The target was the HTH gntR-type domain-containing protein from an unclassified Rhizobium.

Target sequence: MDGMLSDTLPRYKNIKRMILARIRSGEWPPDHRIPSENQLMATYGVSKMTAERALCELAREGELVRFPRIGSFVARTRRCQISLEFTELADVIRTRGNVYSARIVHLAQVPVPLAFADELGLGLGSTVYHSIVVHNEDGVPVQLEDRFVLPAVAPGYLTQDFSAQTPHACLLREICTPDTTYSVQAVVPQPWERTLLALLPAEPCLSIEQRILMDSAVMSVARYVFSSSRHRMRGSADYRN

Starting minibinder sequence: MHIFALDADERQFEIAKEIVKEYSDQEEAVKKLIETFKERGIPQSEDPQAFAVLLIKIARQALNQ

This is the structural model for those sequences.
């Protein structure tokens, strides 16, 4: 076991990190018995509360299963890797044999919205790039992309031809090894979103909020809105771990 | 309710659409929108100028569709 814990993290997070490293390396396979609270206290010199918190959090996260009076064990089903195919919509449409086009509703440098300033690591009075683009298939709106971008990430963003490429594609070329997170919700679209998408008042919509990250720092936040009757997002799972 | 970039209700959007029909100039339309919201007691956003600029642009795009 790696005996060195980071002094820059709370002690329970260091315990969690150690356990996760053993699980992810395969040293502790599924059904492997995790050290007890008492063993963690003895080995790492931590309080019962610290050891308990680490085990409880890992159980809540699905990494282990706790059985009262018996012990904690590595979960049989680990985190599955689910990837959304955020395939370039233009490419998907063209592969279908249909015509992609885009309508650039808005593209400008704007003051950072208060709601995103902290997340983007920006202070009061900072500016960001903002784009609103409606993506069309055979002249029919299928998706609205509303996106904020840190200027440092894509200094040429405002001069891009988003009728030829999507804002998302532009960012993927600019960011080395990006991480992406998604949050998906069923929504009633804003009146202006509904109008730009030419939706019926009761048409069901999905909203996807996306973050693009580099080294755990958020570089871009976006909202996608679309009717499931016109477009679908697809995902896959990888259970190899 | 989580609102992303623009929180404009039905009334605000309809007013913006009416204004862009009468005012082709962006700066004039923005001024008129802010004035109209004030006259009708519609609450101001945290940045009324930025809100109005974006809503007028969107309304104009919506009418050209």
């Amino acid at each position: 076991m790696d005996g060195m814990l980071s002094d820059t993290l709370p002690r329970y997070k260091n315990i969690k990190r150690m356990i996760l490293a053993r699980i992810r390396s395969g040293e502790w396979p599924p059904d492997h018995r995790i050290p007890s609270e008492n063993q963690l206290m003895a080995t790492y010199g931590v309080s019962k509360m610290t050891a308990e918190r680490a085990l409880c959090e890992l159980a809540r996260e699905g990494e282990l299963v706790r059985f009262p009076r018996i012990g904690s064990f590595v979960a049989r089903t680990r985190r599955c890797q689910i990837s959304l195919e955020f395939t370039e919509l233009a490419d998907v449409i063209r592969t279908r044999g249909n015509v992609y086009s885009a309508r650039i509703v808005h593209l400008a440098q704007v003051p950072v919205p208060l709601a995103f300033a902290d997340e983007l690591g920006l202070g009061l009075g900072s500016t960001v790039y903002h784009s609103i683009v409606v993506h069309n298939e055979d002249g029919v709106p299928v998706q609205l992309e509303d996106r904020f971008v840190l200027p440092a990430v894509a200094p040429g963003y405002l001069t891009q031809d988003f009728s030829a490429q999507t804002p998302h594609a532009c960012l993927l070329r600019e960011i080395c090894t990006p991480d992406t997170t998604y949050s998906v919700q069923a929504v009633v679209p804003q009146p202006w979103e509904r109008t730009l998408l030419a939706l019926l008042p009761a048409e069901p919509c999905l909203s996807i909020e996306q973050r693009i990250l580099m080294d755990s720092a958020v570089m871009s936040v976006a909202r996608y809105v679309f009717s499931s009757s016109r477009h679908r997002m697809r995902g896959s799972a990888d259970y190899r771990n | 309710m989580h609102i992303f970039a623009l929180d404009a209700d039905e009334r605000q959007f309809e007013i913006a659409k009416e204004i862009v029909k009468e005012y082709s100039d962006q700066e004039e339309a923005v001024k008129k929108l802010i004035e109209t919201f004030k006259e009708r007691g519609i609450p101001q956003s945290e940045d009324p100028q930025a809100f109005a600029v974006l809503l007028i642009k969107i309304a104009r795009q919506a009418l050209n569709q």

Nothing was measured in the lab, and every structure and outcome here is a computed prediction.

## Mutant 1

The substitution was L to E at position 54, in the binder's third helix, where leucine packed against target H106 and I132. With it, the predicted association deteriorated sharply relative to the starting design, which served as the reference. No reliable pose emerged. A charge was probably unwelcome against the nonpolar I132.

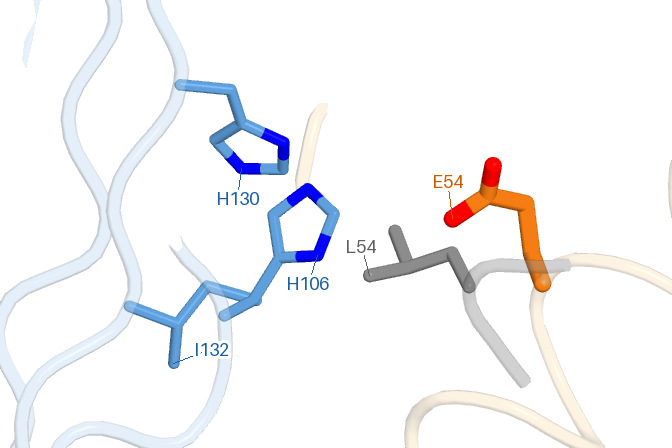
Binder L to E at position 54 near target H106, H130 and I132, with the old side chain gray, the new one orange and target residues blue. These views use one predicted model apiece and draw its polar contacts as dashes; the discussion ignores those that don't recur across predictions.

## Mutant 2

The same leucine, beside target H106 and I132, was changed from L to R at position 54. The modelled interaction lost much of its strength against the reference, and the binder could not be placed with confidence. Both charges had now fared badly, suggesting a need for nonpolar packing.

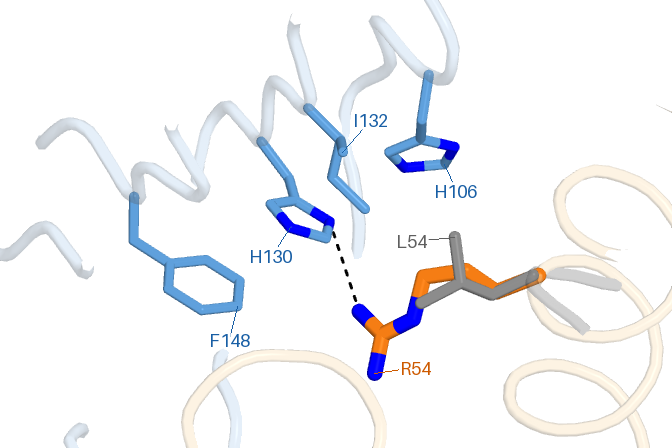
Binder L to R at position 54, with target H106, H130, I132 and F148.

## Mutant 3

A to D at position 62 replaced a third-helix alanine that only grazed target R103, T195 and L196. This mutant was predicted to bind far less avidly than the reference. D62 packed on target T195, while binder E46 and I58 gained contacts with target L114 and L196, respectively. These gains did not explain the loss, though crowding a carboxylate against the target may have been costly.

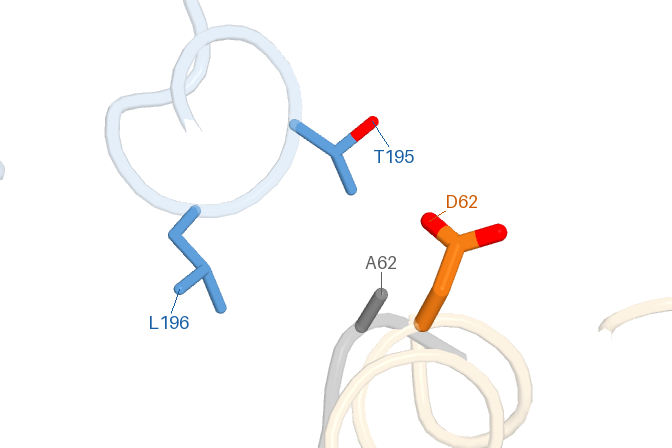
Binder A to D at position 62, with target T195 and L196.

## Mutant 4

F to Y at position 4 was combined with A to M at position 62. Binder F4, in the N-terminal loop, nestled among target F116, D146, F148, V221, A222 and R223, whereas A62 lay at the fringe of the interface. Predicted affinity fell steeply, and no dependable pose was found. Either a hydroxyl in the largely hydrophobic pocket or extra bulk at 62 could have been responsible.

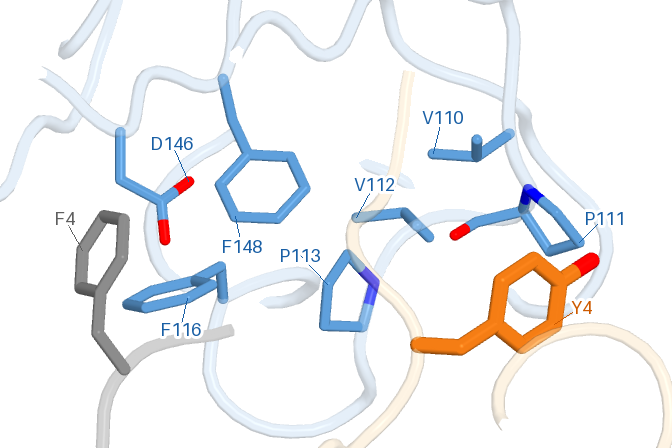
Binder F to Y at position 4, overlaid on the reference pose, with target residues including F116, D146 and F148.

## Mutant 5

This mutant carried D to Q at position 7 and E to M at position 10. Binder D7 brushed target Q190, while E10, in the first helix, packed on target P191 and formed a salt bridge with R194. It was predicted to bind much less tightly than the reference, with no trustworthy pose. Methionine cannot form that salt bridge, a plausible cause, although neither substitution was tested alone.

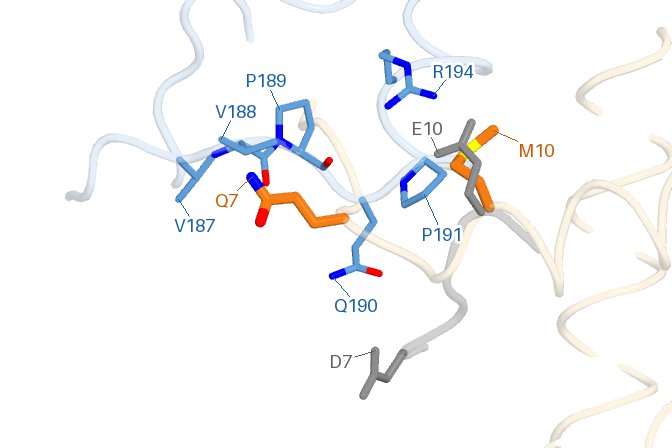
Binder D to Q at position 7 and E to M at position 10, overlaid on the reference pose, with target residues including Q190, P191 and R194.

## Mutant 6

I to E at position 3 altered a loop residue in slight contact with target Q190. With this substitution, the computed association deteriorated. E3 made the same marginal contact, so the contacts offered no explanation.

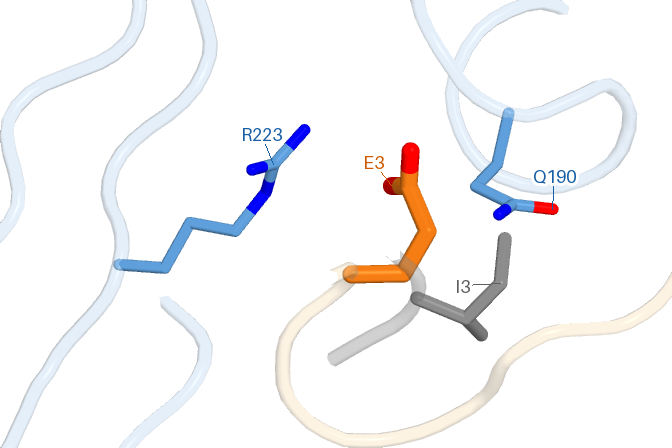
Binder I to E at position 3, with target Q190 and R223.

## Mutant 7

D to A at position 7 came with F to Y at position 13. Binder D7 skimmed target Q190, and F13, in the first helix, rested on target P191, W192 and T195. The modelled interaction was much weaker than the reference's. Both new residues kept those contacts, and binder E46 gained packing on target L114, leaving the loss unexplained.

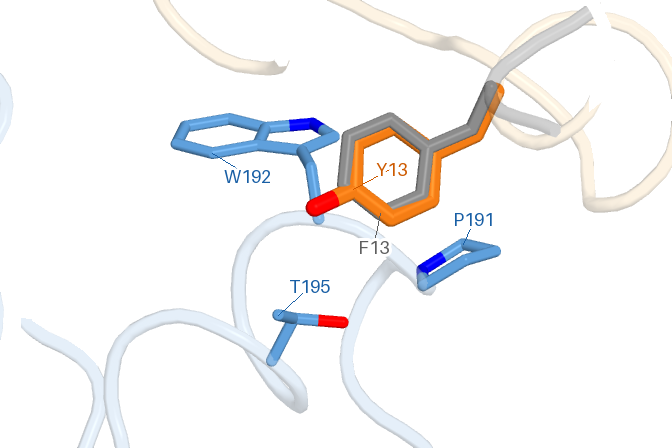
Binder F to Y at position 13, with target P191, W192 and T195.

## Mutant 8

E to L at position 46 was paired with L to I at position 54. Binder E46, in a loop, hardly reached target L114, while L54 lay against target H106 and I132. The mutant was expected to bind far less avidly than the reference, and its placement was uncertain. Isoleucine branches close to the backbone and may have fitted poorly, but the two effects could not be separated.

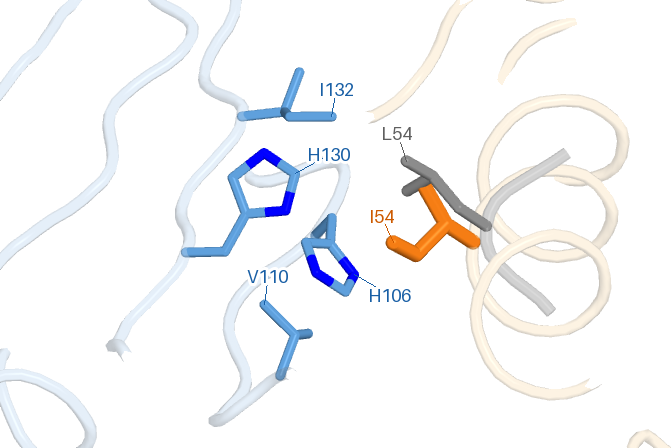
Binder L to I at position 54, with target H106, V110, H130 and I132.

## Mutant 9

The binder was modified by E to F at position 46 alone, where glutamate had grazed target L114. Predicted affinity held about steady, and the reference was retained. F46 packed on L114, and binder L54 picked up target H130. This peripheral site apparently tolerated an aromatic ring without rewarding it.

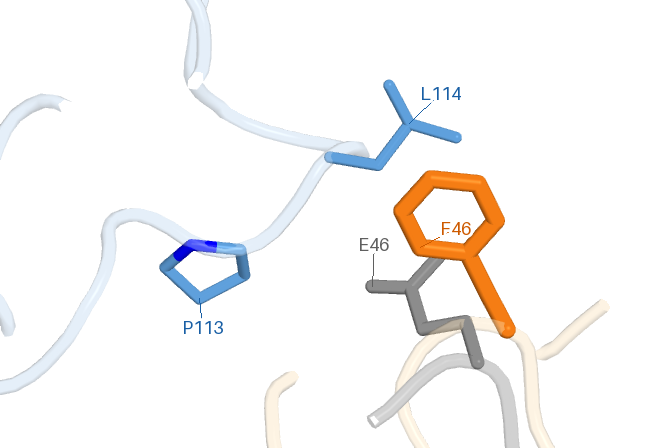
Binder E to F at position 46, with target P113 and L114.

## Mutant 10

L to V at position 54 shortened the side chain facing target H106 and I132. The mutant was predicted to bind much less tightly than the reference and had no convincing pose. Being nonpolar was evidently insufficient. Taken together, the substitutions here suggested that leucine's shape mattered, perhaps along with its preference for helices.

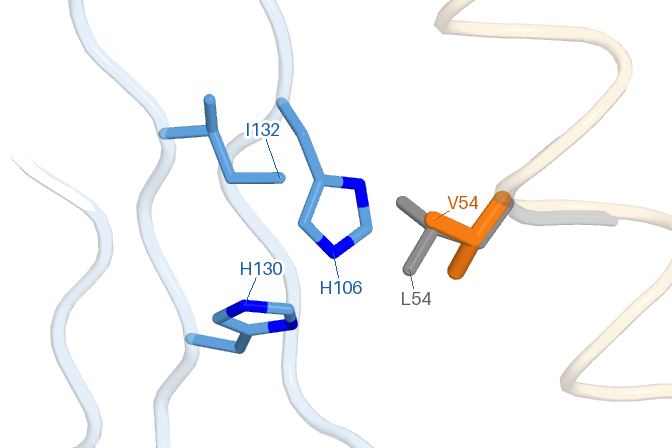
Binder L to V at position 54, overlaid on the reference pose, with target H106, H130 and I132.

## Mutant 11

E to L at position 46, near target L114, was joined by I to M at position 58, where the third-helix isoleucine packed on target W192. With these, the predicted association deteriorated severely, leaving no reliable pose. Flexible methionine may have packed less well, but L46 was also present in mutant 8 and could have contributed to both losses.

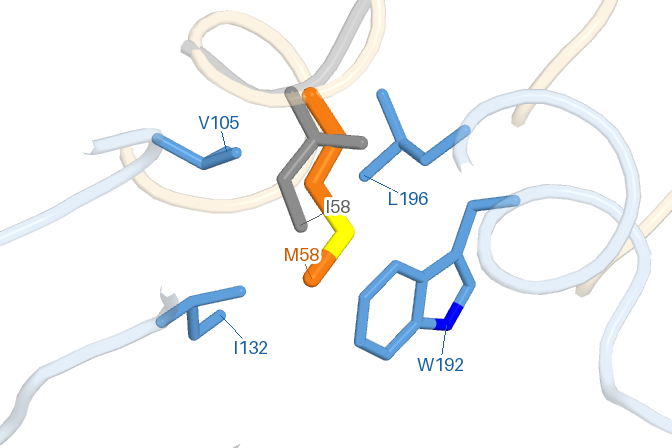
Binder I to M at position 58, overlaid on the reference pose, with target V105, I132, W192 and L196.

## Mutant 12

Q to L at position 65 changed the binder's last residue, which packed on target L196 and hydrogen-bonded to its backbone. The computed interaction lost considerable strength against the reference, and the pose became uncertain. Leucine's side chain cannot hydrogen-bond, so a polar anchor was probably lost.

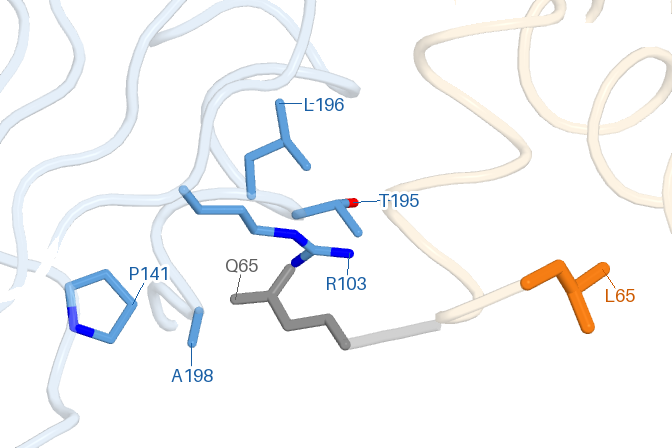
Binder Q to L at position 65, overlaid on the reference pose, with target residues including R103, T195 and L196.

## Mutant 13

Q to S at position 61 replaced a third-helix glutamine that packed on target R103 and V105 and made two kinds of hydrogen bond to R103, one involving backbone. The mutant was predicted to bind more avidly and became the reference. S61 kept the hydrogen bonds and the V105 contact but no longer packed on R103, and binder K57 gained packing on target H106. The smaller polar residue may have let the helix settle better against the target's strand.

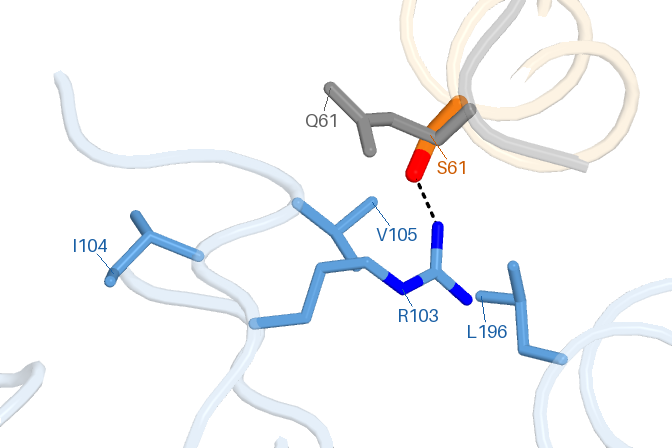
Binder Q to S at position 61, with target R103, I104, V105 and L196.

## Mutant 14

On the S61 background, F to Y at position 13 was combined with I to L at position 58. Both original residues contacted target W192, and binder F13 also touched target P191 and T195. Predicted affinity fell far below the reference's. The same contacts persisted and gave no clear reason. Y13 had now appeared in two large losses, though never alone.

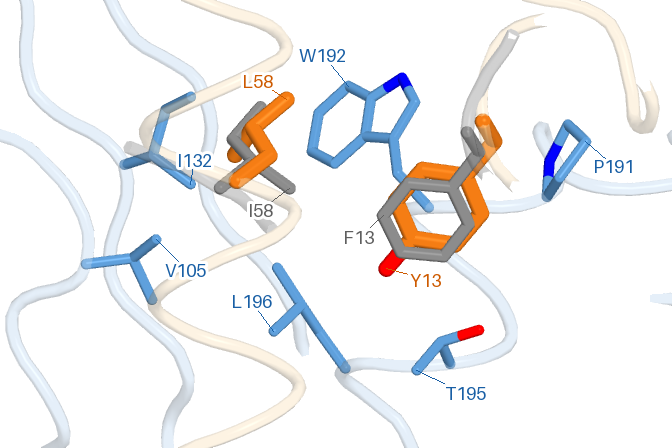
Binder F to Y at position 13 and I to L at position 58, with target V105, I132, P191, W192, T195 and L196.

## Mutant 15

A to G at position 5 accompanied F to W at position 13. Binder A5 packed on target F148, and F13 on target P191, W192 and T195. The mutant was predicted to bind more tightly and became the reference, retaining S61. G5 gave up F148 and only brushed target F116, while W13 kept all three partners and added a hydrogen bond to T195. The larger ring with its NH donor may have helped, as may glycine's backbone freedom, but neither was tested alone.

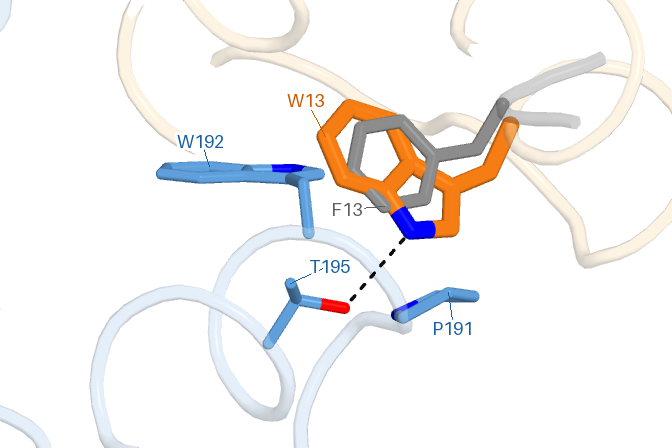
Binder F to W at position 13, with target P191, W192 and T195.

## Mutant 16

L to P at position 6 altered a loop residue that packed on target W192 and shared a backbone hydrogen bond with it. The predicted association improved, so P6 joined G5, W13 and S61 in the reference. Proline preserved both interactions. Binder M1 gained packing on target Q185 and E209, and binder H2 on target F116, while binder I58 lost contact with target I132. Proline probably stiffened the loop in a shape suited to the target.

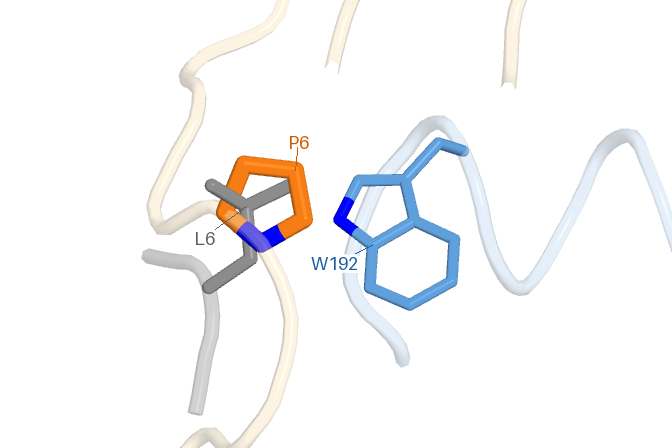
Binder L to P at position 6, with target W192.

## Mutant 17

K to F at position 57 was paired with Q to Y at position 65. Binder K57 packed on and hydrogen-bonded to target H106. Binder Q65 now packed on target R103 and L196, with hydrogen bonds to R103 and the T195 backbone. The modelled interaction lost much of its strength against the reference. The binder adopted a different pose, with F57 on target L84, L206, F226, S228 and M233, and Y65 on target R232, M233 and R234. Replacing two polar anchors with rings probably undermined the original fit, though their shares were unresolved.

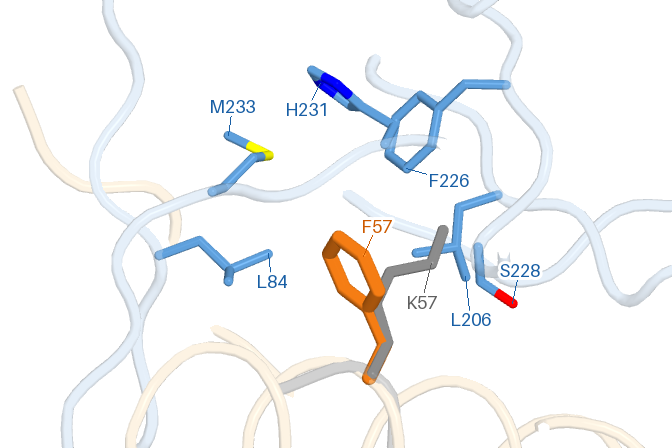
Binder K to F at position 57, with the reference binder overlaid on the mutant and target residues including L84, L206, F226 and M233.

## What the predictions favored

The best design was mutant 16, carrying A to G at position 5, L to P at position 6, F to W at position 13 and Q to S at position 61. Its interface was confidently modelled, and its predicted binding was far better than the starting design's.

Final sequence: MHIFGPDADERQWEIAKEIVKEYSDQEEAVKKLIETFKERGIPQSEDPQAFAVLLIKIARSALNQ

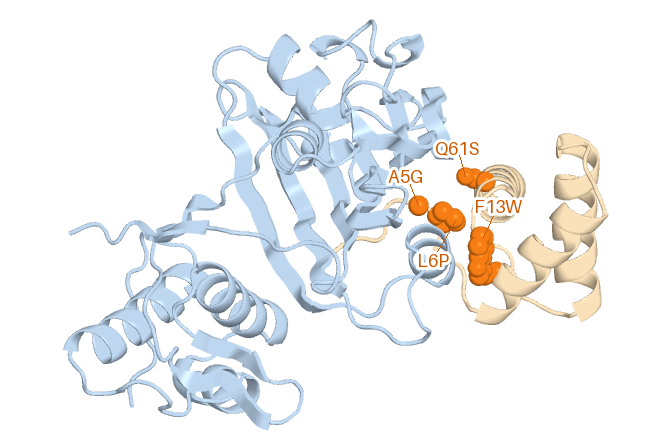
The final complex, with the target pale blue, the binder pale orange and side chains that differ from the start as orange spheres.

In the binder's N-terminal loop, the predictions favored keeping F4 in the pocket around target F116, F148 and V221, followed by G5, whose backbone hydrogen-bonded to target D146, and a rigid P6 against target W192. Binder M1 and H2, never varied, added contacts around target E209. In the first helix, the favored design had acidic E10 opposite target R194 and a large aromatic W13 over target P191, W192 and T195.

Along the binder's third helix and tail, the preferred residues were leucine at 54 and a hydrogen-bonding lysine at 57 beside target H106, nonpolar isoleucine at 58 against target V105, W192 and L196, a small polar serine at 61, and glutamine at 65 near target R103.

The predictions argued against charge or valine at binder position 54, acids at 3 and 62, and leucine at 65. Other unfavorable substitutions, including tyrosine at 4 or 13, were seen only in pairs and remained suspects. Extra contacts alone did not ensure better predicted binding.